The target is a bacterial DUF493 domain-containing protein.

Target sequence: MIVLNGCRQKIEMSYPCSWVYKIIGREQEELRAAVAEVVQARECLVSLANSSSGGKYLCLDVELVVVSTEDREGQYLALKGHPAVVMVL

Starting nanobody, numbered sequentially along the chain: QVQLVESGGGLVQAGGSLRLSCAASGFTFSNYGFAWFRRAPGKEREFVAAISSSGSLTYYADSVKGRFTISRDHAKNTVSLQMNSLRPEDTAVYYCAAKLARISFEIDEPGMDYWGQGTRVTVSA

The two are predicted to dock like this:
């Protein structure tokens, strides 16, 4: 247990909960296709977030419900591993 | 055939609240994701808030997080936007928009299937 700010406060994830992955890529259509390929039949919400300076990259916010730490981290790794995904923040 | 009809707009003082409503008809409500967009005078339409077809996912523009709440009522085929702590910069015409979104809801403006006519919100200083 880690004590923060002198309070006995635990940082706990209460599952299920919504989670937003920020997905960076170079081409909008390819990045959206990558998200669809990785997320498949899971309900999700996809929004184009702010473009980076210089206009070479774009960011999609992908929100979905995660049911455990393993689920959240597995989804992260699956997104990160797709060739069209430059970075997951 | 398809109709999205916004209501609840009006004049309110800064710090006040308004609740917008969007009545939807002419399609299977539960298959559609909904979003609110707004257009301030002289500006382009911008995203405000979105809700997935099941209602389980919501997403907000940074400028409205913590102040606005989107909800949907599947029994009444309505989508609502509760707007609290209103500021003069929230002054705009607010539009309800819908998109077929059985699984993935992509909320970018070019992809919306249907739009309402808009309701005017004016926030006085």

All structures and binding outcomes described here were computed, not measured.

The first variant changed the binder's serine 104 to leucine in CDR3, where the serine only grazed target Cys44 and Val46. Judged against the starting design, the replacement improved predicted binding. Leu104 settled against target Cys44, suggesting that a larger, nonpolar side chain filled this spot better. This variant became the template, the design on which further replacements were made.

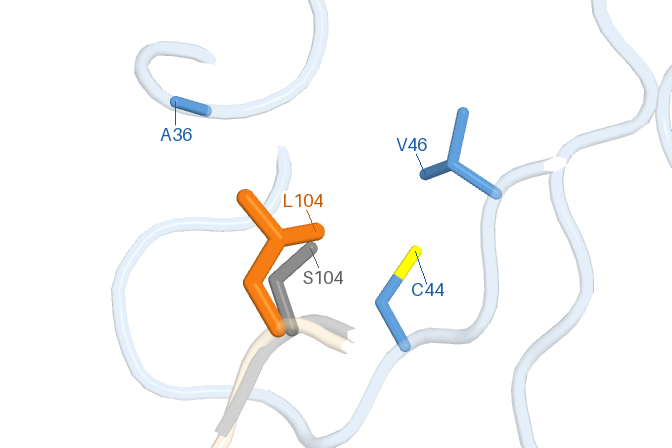
Serine 104 to leucine near target Ala36, Cys44 and Val46, with the old side chain gray, the new one orange and target residues blue. Dashes in these pictures mark polar contacts in a single prediction; a bond that most other predictions lack is treated as absent in the text.

In CDR2, serine 56 to glycine removed a side chain that hydrogen-bonded to target Glu43. Predicted binding was on par with that of the template, which was kept. Gly56 merely brushed target Val65, so that hydrogen bond appeared dispensable.

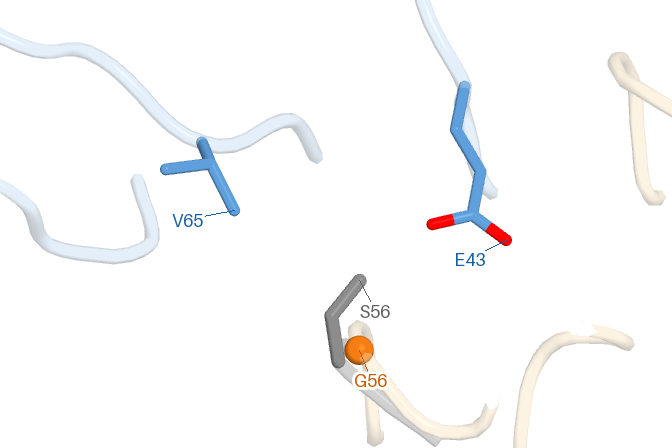
Serine 56 to glycine, with target Glu43 and Val65.

The next variant combined leucine 57 to isoleucine, leucine 104 to histidine, phenylalanine 105 to methionine and aspartate 108 to alanine. The original residues touched the target from Glu43 to Leu48, and at Glu63 and Leu64. The computed comparison strongly favored the template. No reliable complex emerged, and the loss could not be assigned to any one replacement.

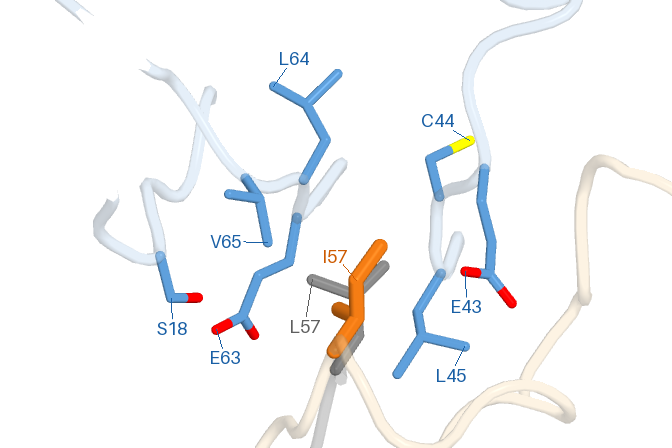
Leucine 57 to isoleucine, with target Glu43, Leu45, Glu63 and their neighbors.

Serine 52 to asparagine, tyrosine 59 to threonine, leucine 104 to aspartate and glutamate 109 to aspartate came together. On the target, the serine had bonded to Glu43, the tyrosine had covered Leu45, Ser47 and Asp61, the leucine had met Cys44, and the glutamate had touched Arg32. Predicted affinity declined sharply. The binder could not be placed with confidence; lost aromatic surface and a charge at position 104 were plausible causes, but neither was isolated.

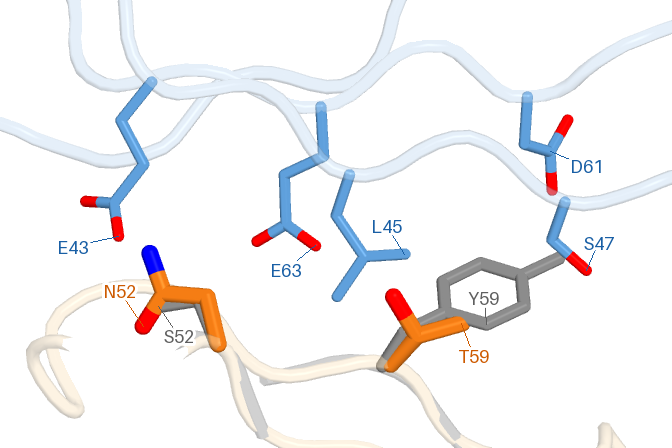
Tyrosine 59 to threonine and serine 52 to asparagine, overlaid on the template's pose with target Glu43, Leu45, Ser47 and Asp61.

Isoleucine 107 to valine shortened a binder residue that lay against target Leu45 and Ser47 and paired its backbone with Val46. Relative to the template, it conferred essentially no change in predicted binding and was not adopted. Valine kept those contacts, so the extra methyl group seemed unnecessary. Elsewhere, binder Glu109 lost its contact with target Arg32.

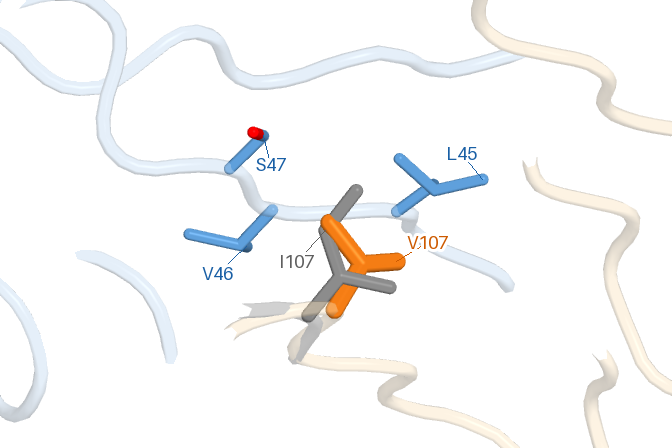
Isoleucine 107 to valine, with target Leu45, Val46 and Ser47.

Tyrosine 59 to phenylalanine removed the hydroxyl from a ring that rested on target Leu45, Ser47 and Asp61 and hydrogen-bonded to the last. Modelled binding was worse than that of the template. The ring retained Leu45 and Ser47 but lost Asp61, suggesting that the hydroxyl's bond mattered. New contacts from binder Leu57 and Leu104 to target Val65 and Val46, respectively, did not compensate.

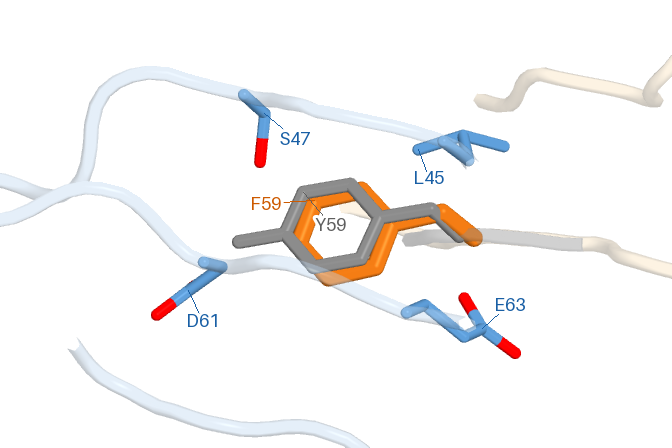
Tyrosine 59 to phenylalanine, with target Leu45, Ser47, Asp61 and Glu63.

Serine 52 to lysine replaced a hydrogen-bond partner of target Glu43. In predicted binding, the template had a large advantage. No dependable pose was obtained. Although lysine complements glutamate in charge, its long chain may not have fitted where the serine sat.

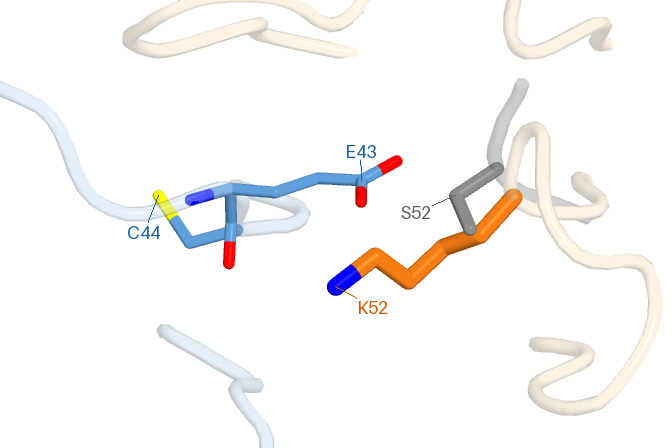
Serine 52 to lysine, with target Glu43 and Cys44.

Glycine 111 to phenylalanine added a ring at a CDR3 position that had no consistent contact with the target. Predicted affinity improved greatly. Phe111 lay against target Arg32, while binder Glu109 gave up that residue and binder Leu104 loosened from target Cys44. Aromatic rings can stack against arginine's flat, charged end, which may explain the gain. This variant became the template.

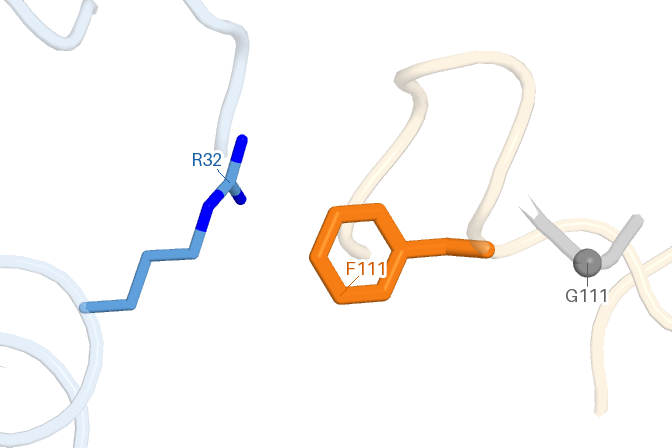
Glycine 111 to phenylalanine, with target Arg32.

Serine 54 to asparagine altered a CDR2 residue that bonded to target Glu43 through both backbone and side chain. Judged against the template, it greatly diminished predicted binding. Asn54 kept those bonds, binder Ser53 added a bond to Glu43, and binder Leu104 reached target Val35 and Ala36. However, binder Ser56 and Leu57 lost contacts with Glu43, and binder Tyr59 sat less closely on target Asp61. These mixed changes did not clearly explain so large a loss.

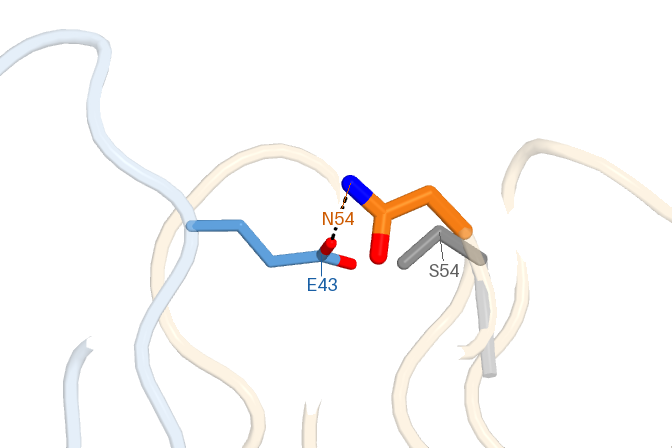
Serine 54 to asparagine, with target Glu43.

Another variant joined serine 56 to arginine, leucine 104 to isoleucine, glutamate 106 to tryptophan and isoleucine 107 to valine. On the target, the serine had bonded to Glu43, the leucine had skimmed Val35, Ala36, Cys44 and Val46, the glutamate had formed a salt bridge with Arg32, and the isoleucine had lain along Leu45 to Ser47. Predicted binding was better than that of the template.

Ile104 nestled against target Ala36, Val39 and Cys44, and Trp106 covered target Arg32, Val35 and Val46. Arg56 made only glancing contact, and Val107 preserved its predecessor's interactions. Better nonpolar filling between the target's helix and strand was a likely reason, though no single replacement could be credited. All four were carried forward as the template.

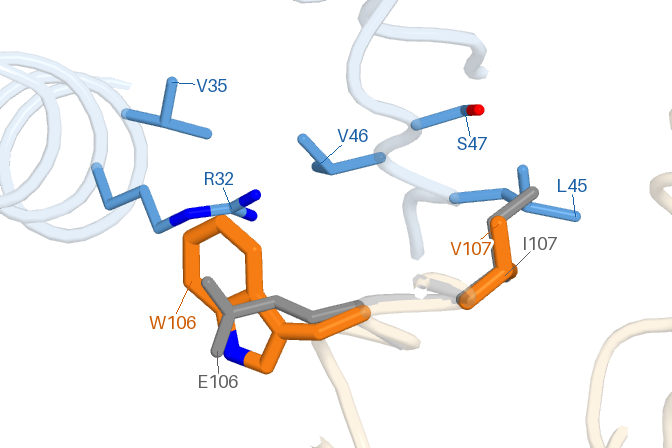
Isoleucine 107 to valine and glutamate 106 to tryptophan, with target Arg32, Val35, Leu45, Val46 and Ser47.

Threonine 58 to lysine, isoleucine 104 to valine, valine 107 to leucine and phenylalanine 111 to methionine followed. The threonine had lightly touched target Leu45 and Glu63, while the others held the target's helix and its Cys44 to Ser47 strand. The prediction favored the template by a wide margin. Val104 no longer reached target Ala36 or Val39, Met111 left target Arg32, and binder Tyr59 and Asp108 lost some strand contacts. A poorer hold on the helix probably contributed.

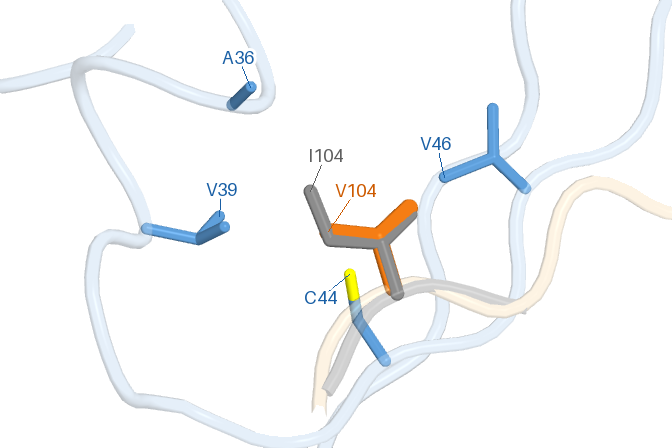
Isoleucine 104 to valine, with target Ala36, Val39, Cys44 and Val46.

Serine 52 to lysine was then combined with phenylalanine 105 to methionine, aspartate 108 to serine and phenylalanine 111 to arginine. The outgoing residues engaged target Arg32 and the stretch from Glu43 to Leu48. Computed affinity fell steeply. The pose was too uncertain to interpret, but Lys52 alone had already been very damaging, and Arg111 may have repelled target Arg32.

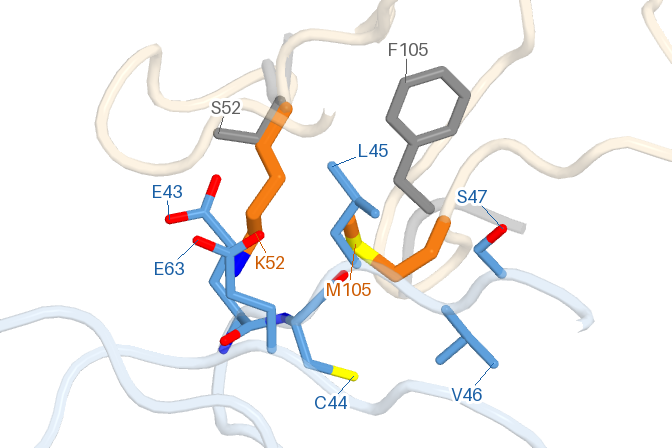
Phenylalanine 105 to methionine and serine 52 to lysine, overlaid on the template's pose with target Glu43 to Ser47 and Glu63.

Leucine 57 to tyrosine enlarged a CDR2 residue seated among target Glu43, Cys44, Leu45, Glu63 and Leu64. Compared with the template, it conferred much weaker predicted binding. Tyr57 gained a hydrogen bond to the backbone of target Val65 but left Cys44, and binder Ser52 and Ser54 lost bonds to target Glu43. The bulkier ring may have displaced the loop from that glutamate.

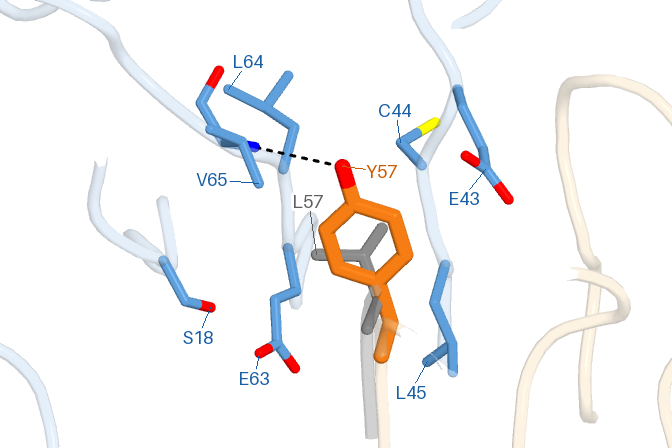
Leucine 57 to tyrosine, with target Glu43 to Leu45 and Glu63 to Val65.

The next variant carried leucine 57 to methionine, threonine 58 to asparagine, isoleucine 104 to tyrosine and phenylalanine 111 to glutamate. On the target, the first two residues had sat by Leu45 and Glu63, the isoleucine against Ala36, Val39 and Cys44, and the phenylalanine on Arg32. Expected binding was far worse than that of the template. Without a trustworthy structure, crowding at position 104 and loss of the ring at 111 remained only possible explanations.

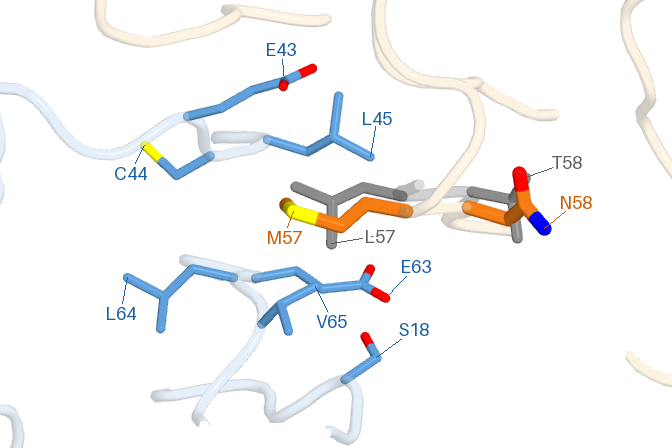
Leucine 57 to methionine and threonine 58 to asparagine, with target Glu43, Leu45, Glu63 and their neighbors.

Arginine 56 to lysine exchanged positive side chains at a position that just brushed target Glu43 and Val65. The predicted result was a tie, and the template stayed. Lys56 only grazed Glu43, consistent with a tolerant position at the rim of the interface.

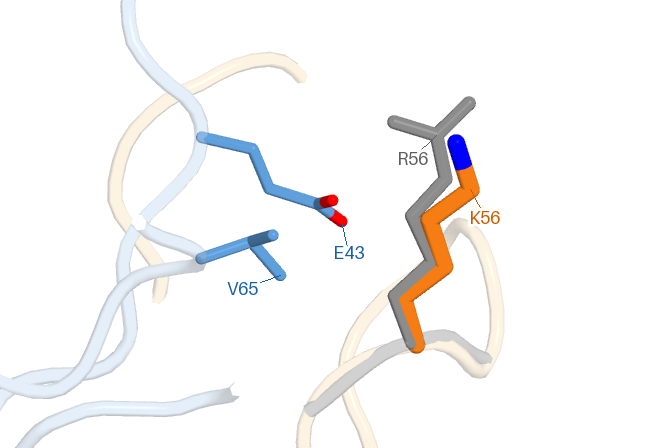
Arginine 56 to lysine, with target Glu43 and Val65.

Phenylalanine 105 to tyrosine added a hydroxyl to a CDR3 residue that leaned on target Leu45 and paired its backbone with Cys44 and Val46. Predicted affinity dropped sharply. Those contacts persisted, and binder Arg56 even gained a salt bridge to target Glu43, so the contacts did not explain the result. One possibility was the cost of burying a hydroxyl without a partner.

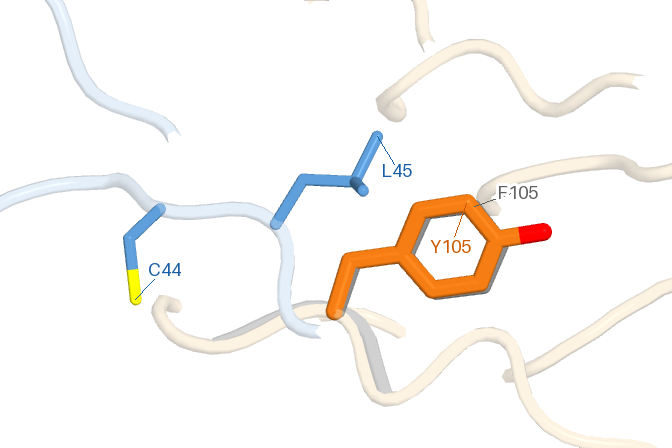
Phenylalanine 105 to tyrosine, with target Cys44 and Leu45.

Serine 52 to threonine, leucine 57 to phenylalanine, threonine 58 to tyrosine and valine 107 to tyrosine were made together. The old residues lined target Glu43 to Ser47, along with Glu63 and Leu64. Against the template, the set greatly diminished modelled binding. No convincing arrangement of the complex was found. Every replacement added bulk, so crowding was plausible.

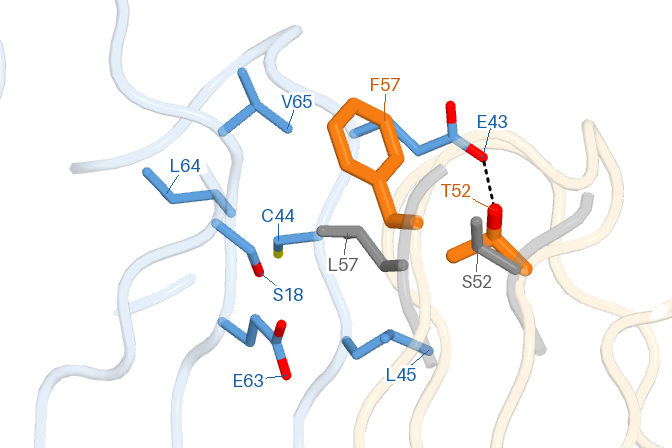
Leucine 57 to phenylalanine and serine 52 to threonine, with target Glu43 to Leu45 and Glu63 to Val65.

Valine 107 to isoleucine restored the starting residue where the valine touched target Leu45, Val46 and Ser47. Predicted binding matched that of the template, which was retained. The local contacts were unchanged, while binder Arg56 formed a salt bridge with target Glu43. Valine had therefore probably contributed little to the combined variant that brought it in.

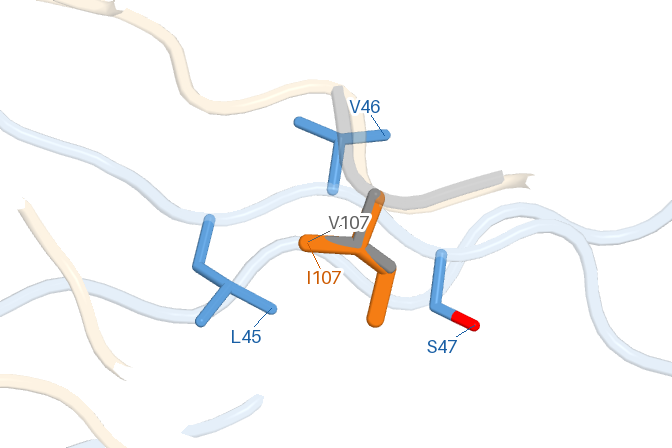
Valine 107 to isoleucine, with target Leu45, Val46 and Ser47.

Isoleucine 103 to glutamate put a charge on a CDR3 residue that rested on target Ala41 and shared a backbone hydrogen bond with Cys44. Predicted affinity held steady, and the template was kept. Glu103 preserved these interactions, suggesting that the backbone mattered more here than the side chain.

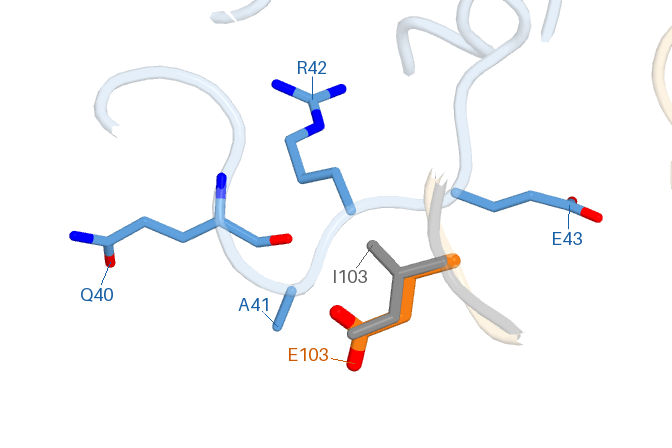
Isoleucine 103 to glutamate, with target Gln40, Ala41, Arg42 and Glu43.

The best design overall differed from the start by serine 56 to arginine, serine 104 to isoleucine, glutamate 106 to tryptophan, isoleucine 107 to valine and glycine 111 to phenylalanine. Its predicted binding was far better than that of the start, and its interface was modelled with confidence.

Final sequence: QVQLVESGGGLVQAGGSLRLSCAASGFTFSNYGFAWFRRAPGKEREFVAAISSSGRLTYYADSVKGRFTISRDHAKNTVSLQMNSLRPEDTAVYYCAAKLARIIFWVDEPFMDYWGQGTRVTVSA

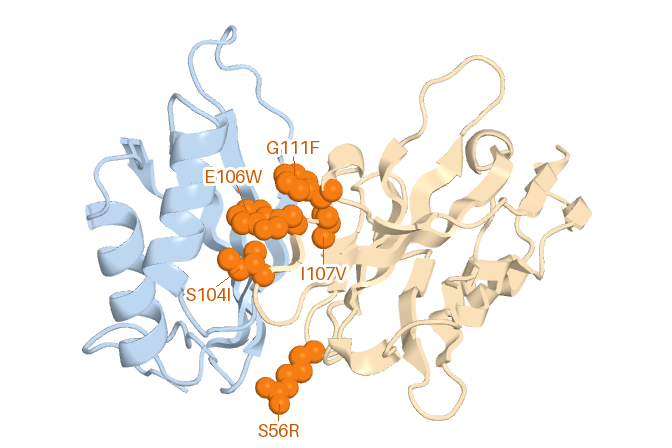
The final complex, with the target pale blue, the binder pale orange and side chains that differ from the start as orange spheres.

Against this target, the predictions favored a CDR3 whose backbone paired with target Cys44 and Val46 through binder positions 103, 105 and 107. Along that loop they favored phenylalanine at 105, either valine or isoleucine at 107, and a sizeable aliphatic residue, leucine or isoleucine, at 104. Phenylalanine at 111, against target Arg32, gave the clearest single gain. Tryptophan at 106 was supported only as part of a group, and binder Asp108, which linked target Arg32 and Leu48, was never varied alone.

In CDR2, the predictions favored small serines at 52 and 54 to hold target Glu43, leucine at 57, and tyrosine at 59 with its hydroxyl on target Asp61. Binder positions 56 and 103 tolerated the alternatives tried. The replacements to avoid, by prediction, were lysine at 52, asparagine at 54, tyrosine at 57 or 105, and phenylalanine at 59, even where they brought new contacts.